# Fitting a nanobody to a DUF465 domain-containing protein

A lone cysteine, the only one in the target sequence, sits in the largely helical site that this nanobody is designed to cover. The target is a DUF465 domain-containing protein from Adhaeribacter. All structures and outcomes here are model predictions, and none comes from an experiment.

Target sequence: MDKHAKLKELREHLAAFEEETQENNREVAAICQRMLDGKVYGDEANVISQKNSRLKSLEELKIKKRREIKEVESSLQQPLFKS

Starting nanobody: QVQLVESGGGSVQAGGSLRLSCAASGNTSGIILMGWFRQAPGKEREGVAALLLSLGIMYYADSVKGRFTVSLDNAKNTVYLQMNSLKPEDTALYYCAAMDDKYTPPDGETYIFDYWGQGTQVTVSA

Computed backbone of the complex, before any changes:
């Protein structure tokens, strides 16, 4: 695979993880705010737990994806003719 | 099993400040959300503030925004509630609460939080 095409793919994956992170943060914030303003029952507690778990997984995925991007970027900066 | 112990309550005049502490002990590794609640005589318990531990995000009731601040000392397993510009209507028994990441079946009551402290009294005089 062309390394520029690989970078585009990796960056698109990272952007998708970032978008999902923002969406999950908004959903948790809405539940937590309702909890403070009123009553929240067990189904919403379960949603907070599941979203928290997914948010932690997304952080790990983003870290891994950033590492993969850095590795490909570094290989594009490697000279074909060492100086 | 998690135990929560509140402290720092007391009596102050309106406009004063107090800092409440909630020390958590026991198996705290599964706690994902901590909150502060209060109950005045003759009123239902109401939410004051919450902290999502993994992301460090804080939430506040509209009635306390700009006056109260939640913070965490992770090394001491202690959550704080800094209460500034206190008003007589802030008078209440203040509870700390914690939510485990385990599912808790509904029973018709509000219990997003699995663990509760015994409370600390805050009294604000005019």
């Amino acid at each position: 695979m062309d390394k520029h095409a690989k970078l585009k793919e990796l960056r698109e994956h990272l952007a998708a993880f970032e978008e999902e992170t923002q969406e999950n943060n908004r959903e948790v914030a809405a539940i937590c705010q309702r909890m403070l303003d009123g009553k929240v029952y067990g189904d919403e507690a379960n949603v907070i737990s599941q979203k928290n778990s997914r948010l932690k997984s997304l952080e790990e995925l983003k870290i891994k994806k950033r590492r993969e991007i850095k590795e490909v970027e570094s290989s594009l900066q490697q000279p074909l003719f060492k100086s | 099993q998690v135990q929560l112990v509140e402290s720092g309550g007391g009596s102050v005049q309106a406009g004063g400040s107090l800092r409440l502490s909630c020390a958590a002990s026991g198996n705290t590794s599964g706690i994902i959300l901590m909150g502060w609640f209060r109950q005045a005589p003759g009123k239902e318990r109401e939410g004051v503030a919450a902290l999502l531990l993994s992301l460090g995000i804080m939430y506040y009731a509209d009635s306390v925004k700009g006056r109260f601040t939640v913070s965490l000392d992770n090394a001491k397993n202690t959550v704080y509630l800094q209460m500034n510009s206190l008003k007589p209507e802030d008078t209440a028994l203040y509870y700390c609460a914690a939510m485990d990441d385990k599912y808790t079946p509904p029973d018709g009551e509000t219990y997003i939080f699995d663990y509760w402290g015994q409370g600390t009294q805050v009294t604000v005089s005019a």

Numbering is sequential along each chain and follows no antibody scheme. At the start, the binder's CDR1 loop meets target C32, M35, S49 and N52. CDR2 reaches from target A29 to K56, and CDR3 covers the area around target M35, A45 and I48. Each mutant is made from, and compared with, the best design so far, called the parent.

## 1. A50G, S54M and Y103A

What happens when the binder takes A50G and S54M in CDR2, with Y103A in CDR3?

Prediction: The mutant ranks worse and is discarded. In the parent, S54 hydrogen-bonds to target N52 and rests against K56, while A50 and Y103 only graze the target. Methionine lacks serine's hydroxyl, but the mutant cannot be placed reliably on the target, so the cause stays open.

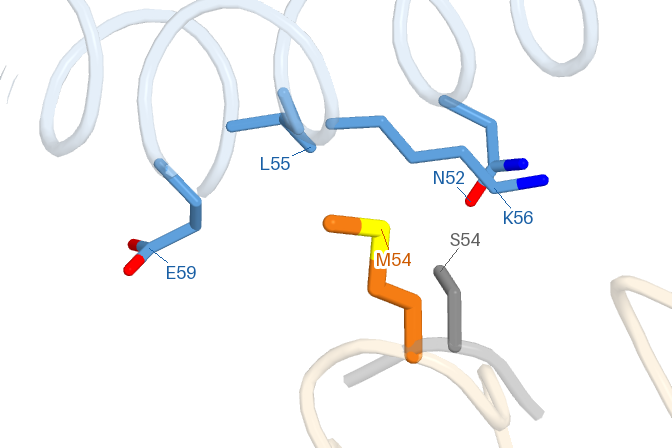
Binder S54M near target N52, L55, K56 and E59, with the old side chain gray, the new one orange and target residues blue. Dashes in these pictures mark polar contacts in a single prediction; the discussion ignores those that don't recur across predictions.

## 2. T110P

How does the binder respond to T110P in CDR3?

Prediction: Predicted binding is essentially unchanged, and the parent stays. Threonine brushes target V40 and Y41, and proline brushes only V40. Such faint contacts probably contribute little.

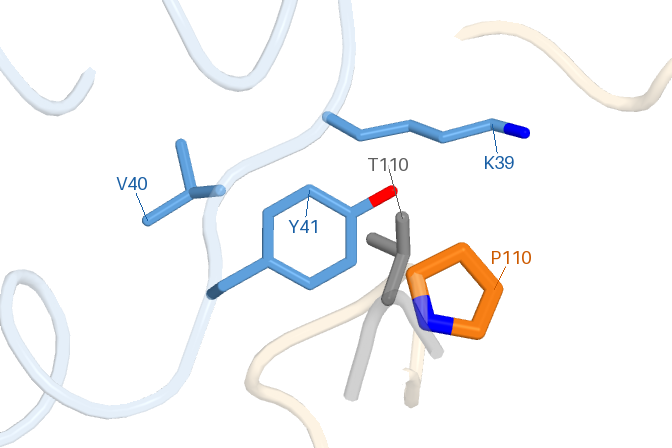
Binder T110P beside target K39, V40 and Y41.

## 3. A50P and L55K

What follows from pairing A50P with L55K in CDR2?

Prediction: Predicted binding is greatly reduced. Binder L55 originally lies against target L55, and binder A50 grazes target M35 and L36. The mutant has no dependable modelled position. Lysine may suit a hydrophobic partner poorly, and proline may distort the backbone, but these effects cannot be separated.

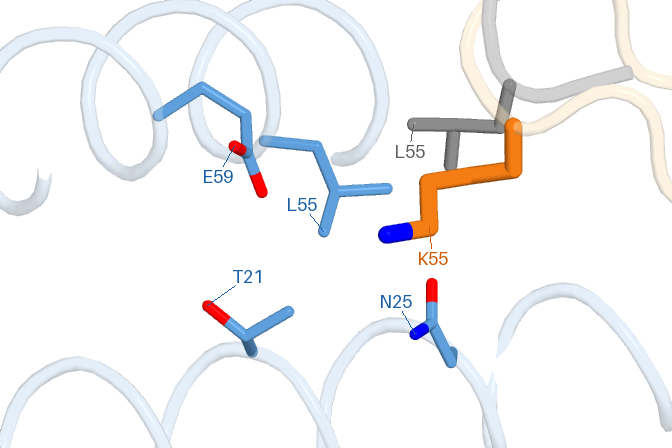
Binder L55K with target T21, N25, L55 and E59.

## 4. L55F and D101E

How do L55F in CDR2 and D101E in CDR3 fare together?

Prediction: This mutant ranks far better and becomes the parent. Binder F55 keeps leucine's contact with target L55 and adds K56, while binder S54 loses its hold on target N52 and K56. Binder residue 101 hydrogen-bonds to target S49 through its backbone both before and after. A broad ring plausibly suits leucine and the hydrocarbon stretch of lysine, though either mutation could supply the gain.

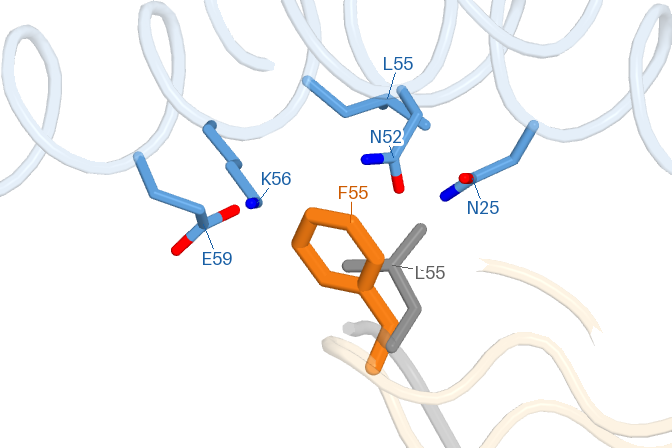
Binder L55F among target N25, N52, L55, K56 and E59.

## 5. Y59W

What does a larger ring, Y59W, do in CDR2?

Prediction: It is predicted to destabilize the complex. Tyrosine sits against target A29 and C32, and tryptophan keeps both while adding V28. The contacts do not explain the loss, but they show that touching more of the target need not help.

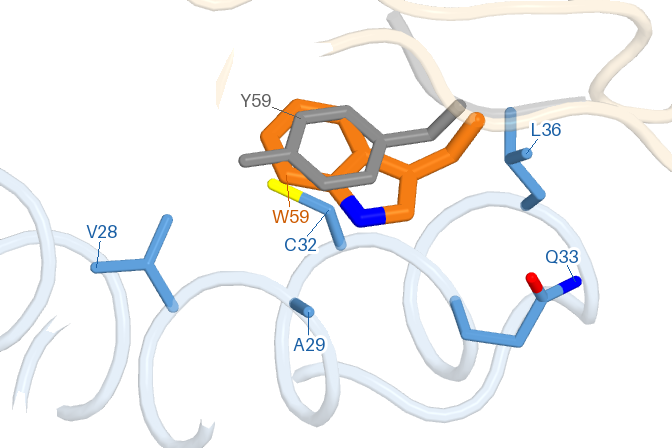
Binder Y59W with target V28, A29, C32, Q33 and L36.

## 6. L52A, F55Y and Y59F

Where does the CDR2 combination of L52A, F55Y and Y59F rank?

Prediction: It ranks worse than the parent. Binder A52 loses leucine's light contact with target V28 and N52, while binder F59 retains target A29 and C32. Binder Y55 leaves target K56 and lies against N24, N25, V28, N52 and L55, hydrogen-bonding to N24 and the K51 backbone. Other gains include a salt bridge from binder E101 to target K56, so new polar contacts are no guarantee of improvement.

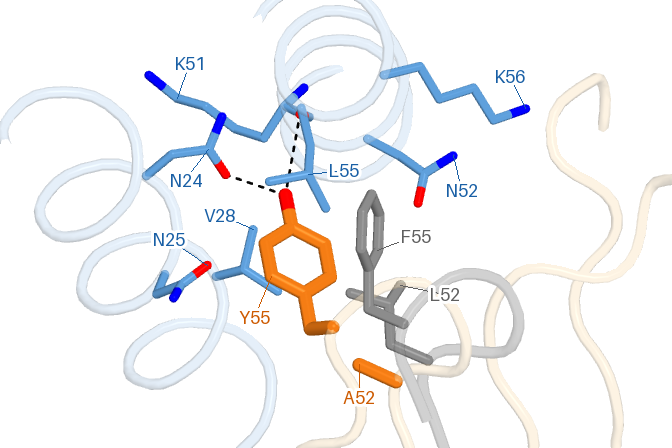
Binder F55Y and L52A with target N24, N25, V28, K51, N52, L55 and K56.

## 7. F55Y

What does F55Y do on its own?

Prediction: The mutant is predicted to bind far worse. Tyrosine keeps the ring's contacts with target L55 and K56, reaches E59 and hydrogen-bonds to the target L55 backbone. Since only a hydroxyl is added, one inference is that stripping water from it costs more than the bond repays.

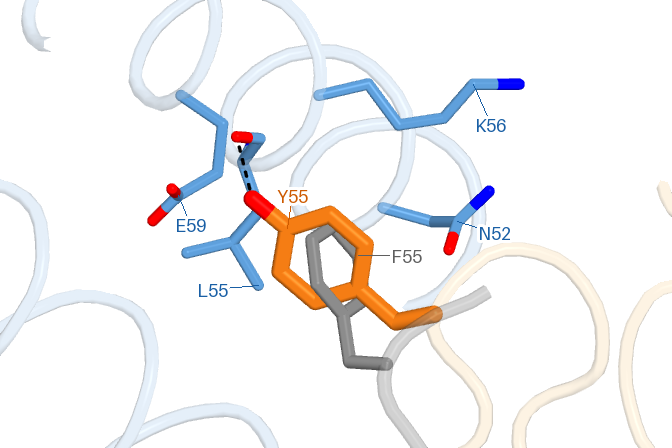
Binder F55Y beside target N52, L55, K56 and E59.

## 8. A50I and S54R

How does CDR2 handle two larger side chains, A50I and S54R?

Prediction: The pair is predicted to destabilize the complex severely. Both original residues touch the target only lightly. Binder I50 now presses on target C32, M35 and L36, but binder L33 loses target C32, and binder G47 loses its backbone hydrogen bond to target L36. Binder R54 brings a positive charge close to target K56. Crowding and repulsion are both plausible causes.

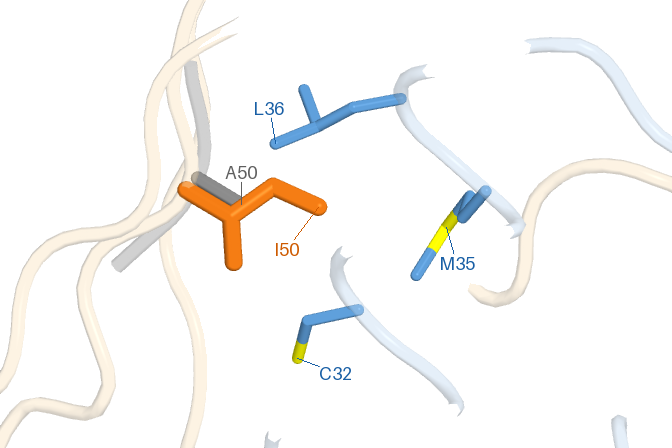
Binder A50I facing target C32, M35 and L36.

## 9. L53V

What is the effect of L53V in CDR2?

Prediction: Predicted binding is improved, and this mutant is the new parent. Neither leucine nor valine holds a steady contact with the target, although binder I32 gains one with target I48. The effect is presumably indirect, perhaps through the shape of the loop.

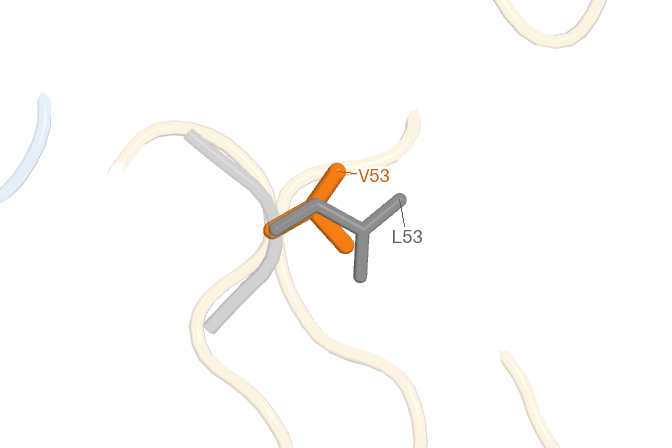
Binder L53V, with no target residue close enough to be drawn.

## 10. G108E

Does adding a charge to CDR3 with G108E matter?

Prediction: The mutant ranks about level with the parent and is not kept. Glycine skims target Y41, whereas glutamate finds no lasting partner and probably faces solvent. Binder P105 loses contact with target A45 at no evident cost.

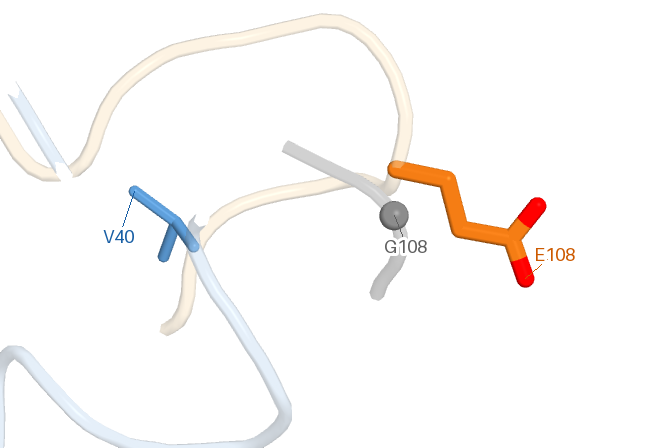
Binder G108E near target V40.

## 11. I57K and G108A

What comes of I57K in CDR2 with G108A in CDR3?

Prediction: Predicted binding is reduced. Binder residue 57 grazes target N25 either way, and binder A108 adds a faint contact with target G42 to that with Y41. Elsewhere, binder L33 loses target C32. That loss may matter, but neither mutation can be singled out.

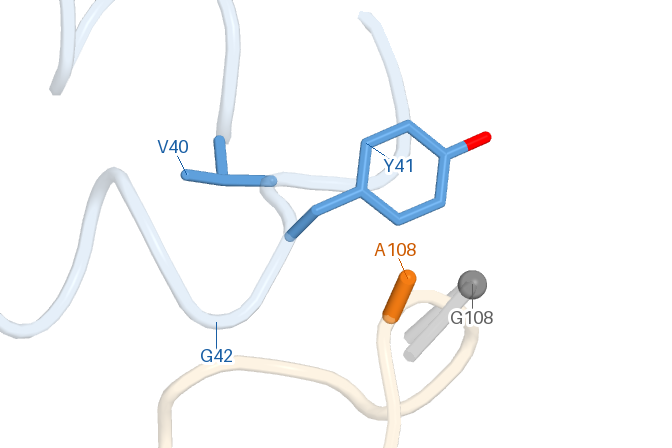
Binder G108A beside target V40, Y41 and G42.

## 12. L52R, T110W and I112L

How does L52R in CDR2 combine with T110W and I112L in CDR3?

Prediction: The combination ranks worse. Binder R52 stays against target V28 and adds hydrogen bonds to N24, N25 and N52. Binder W110 trades light contacts for a firmer one with target G42, and binder L112 preserves those with target M35 and A45. However, the bond from binder E101 to target S49 disappears, as does binder P105's contact with target A45. These losses may outweigh the gains.

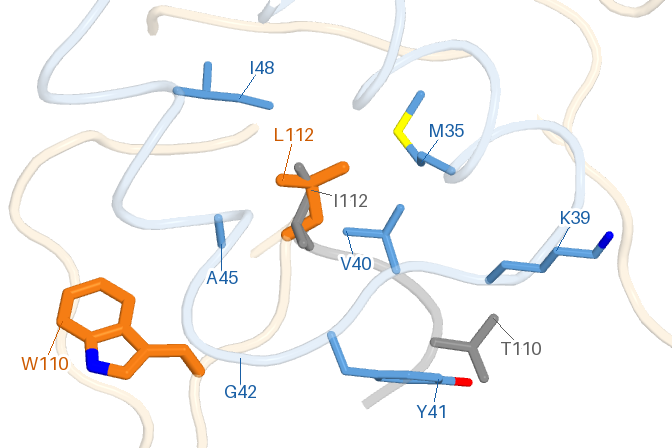
Binder I112L and T110W with target M35, K39, V40, Y41, G42, A45 and I48.

## 13. F55Y

How does F55Y fare now that the parent carries V53?

Prediction: Again it ranks far worse. The ring remains against target L55 and K56, and tyrosine hydrogen-bonds to both backbones, while binder Y60 loses its backbone bond to target Q33. The same result in two parents strengthens the inference that this spot favors a nonpolar ring.

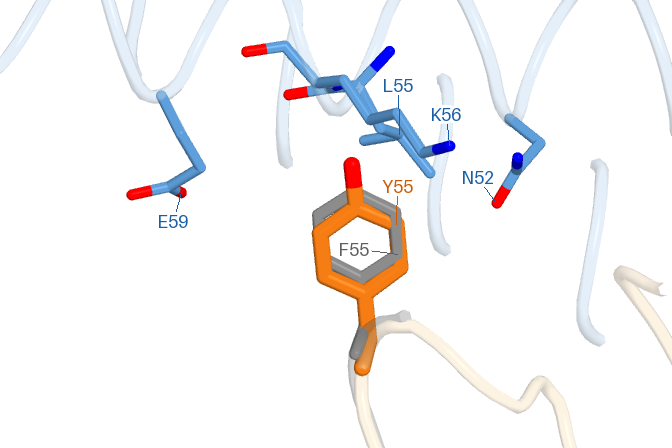
Binder F55Y with target N52, L55, K56 and E59.

## 14. F55N, G108V and T110Q

What if F55N in CDR2 accompanies G108V and T110Q in CDR3?

Prediction: This mutant is predicted to bind worse. Where phenylalanine leans on target L55 and K56, asparagine merely skims N25 and L55. Binder V108 settles against target G42, binder Q110 stays peripheral, and binder S54 regains target N52 and K56. Losing the ring is a plausible cause, though binder I32 and P105 also lose contacts.

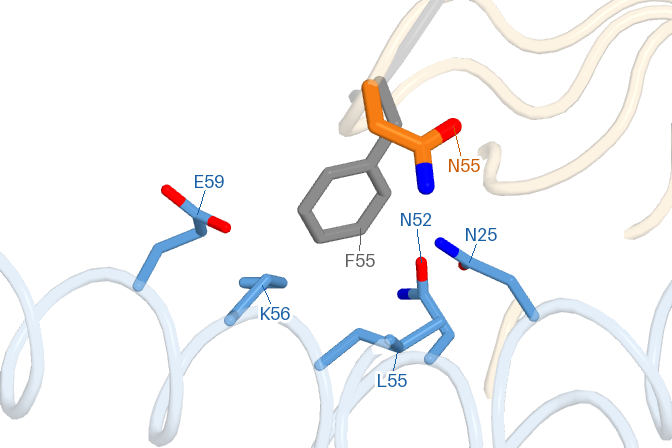
Binder F55N among target N25, N52, L55, K56 and E59.

## 15. M99L

What does M99L change in CDR3?

Prediction: Predicted binding is about the same, so the parent keeps M99. Methionine lies against target A45 and I48, while the shorter leucine only just reaches I48. The position seems to tolerate a looser hydrophobic fit.

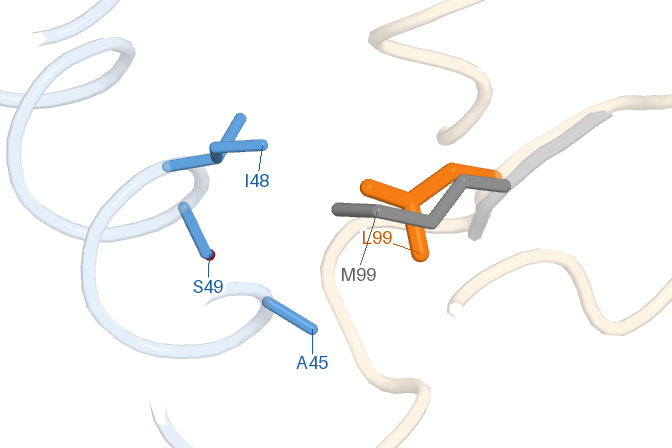
Binder M99L near target A45, I48 and S49.

## 16. I32V, M58T and D107P

What results from I32V in CDR1, M58T in CDR2 and D107P in CDR3?

Prediction: Together they are predicted to stabilize the complex, and all three pass into the parent. Binder V32 keeps target N52 but gives up I48 and S49. Binder residues 58 and 107 have no steady target contact before or after. The contacts do not account for the gain.

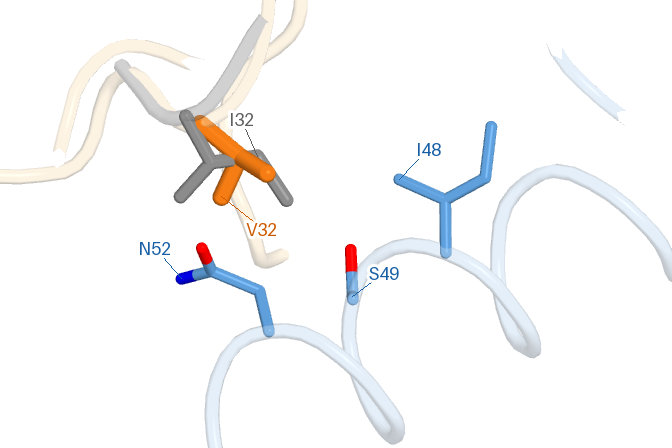
Binder I32V beside target I48, S49 and N52.

## 17. L52V and T104S

How do two small trims, L52V in CDR2 and T104S in CDR3, affect the design?

Prediction: Predicted binding is sharply reduced. Binder L52 rests firmly on target V28, whereas valine only brushes V28 and C32. Binder S104 loses threonine's slight contact with target N46. The weakened hydrophobic contact seems the likelier cause, though it is not tested alone.

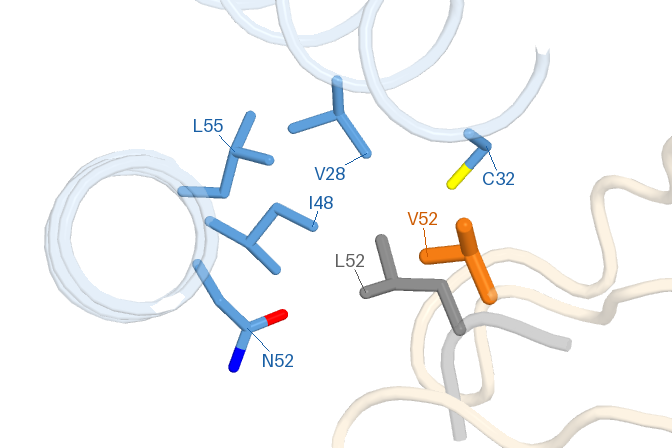
Binder L52V with target V28, C32, I48, N52 and L55.

## 18. L52Y and M99L

What happens when L52Y in CDR2 joins M99L in CDR3?

Prediction: The mutant ranks far worse. Binder Y52 keeps target V28, adds N52 and L55, and hydrogen-bonds to N52. Binder L99 retains target A45 and I48. Because M99L alone makes little difference in an earlier parent, suspicion falls on tyrosine, which may be too bulky or polar for leucine's space.

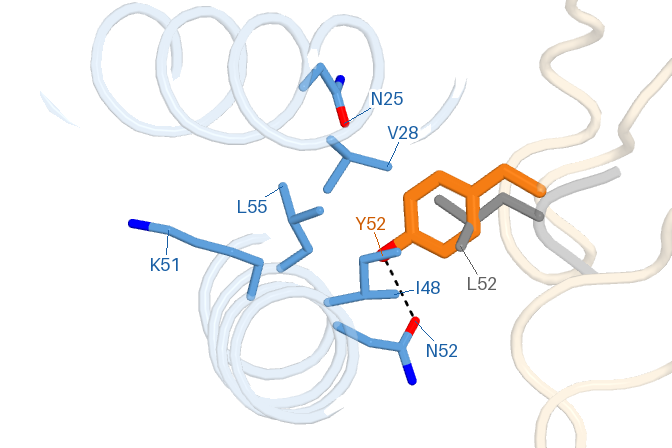
Binder L52Y among target N25, V28, I48, K51, N52 and L55.

## 19. I57L, E109S and Y111D

Where does I57L in CDR2, with E109S and Y111D in CDR3, leave the design?

Prediction: Its rank hardly moves, and the parent stays. Binder residue 57 still grazes target N25, and binder residue 111 has no steady contact either way. Binder S109 exchanges a faint touch on target V40 for a backbone-to-backbone hydrogen bond with G42, without evident net benefit.

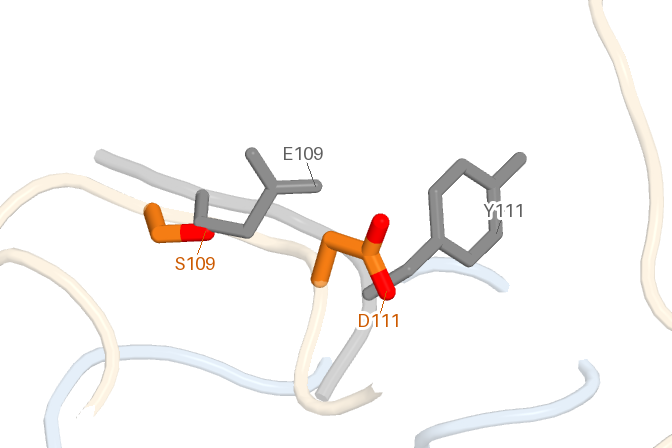
Binder E109S and Y111D, with no target residue near enough to be drawn.

## What this target wants from a binder

Mutant 16 is the best design overall and ranks far better than the start, with a confidently predicted interface. It carries I32V, L53V, L55F, M58T, D101E and D107P.

Final nanobody: QVQLVESGGGSVQAGGSLRLSCAASGNTSGIVLMGWFRQAPGKEREGVAALLVSFGITYYADSVKGRFTVSLDNAKNTVYLQMNSLKPEDTALYYCAAMDEKYTPPPGETYIFDYWGQGTQVTVSA

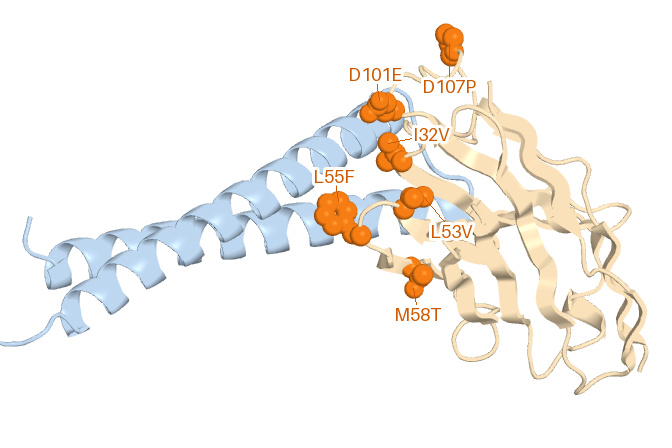
The final complex, with the target pale blue, the binder pale orange and side chains that differ from the start as orange spheres.

The predictions favor a mostly hydrophobic interface. In CDR2, they favor phenylalanine at binder 55 against target L55 and K56, leucine at binder 52 against target V28, and tyrosine over tryptophan at binder 59 against target A29 and C32. The nonpolar binder residues L33, I112 and F113 gather around target M35, while binder M99 covers target A45 and I48. Backbone hydrogen bonds join binder G47, Y60 and E101 to target L36, Q33 and S49, respectively. Residues outside the interface can also count, as binder V53 shows, although several changes at binder 108 to 111 make little difference.

The clearest thing to avoid is tyrosine at binder 55. With less certainty, because the mutations come in groups, the predictions also disfavor other polar residues there, replacements for binder L52 or A50, and a positive charge beside target K56. On this surface, they favor preserving a close nonpolar fit over adding bulk or side-chain hydrogen bonds.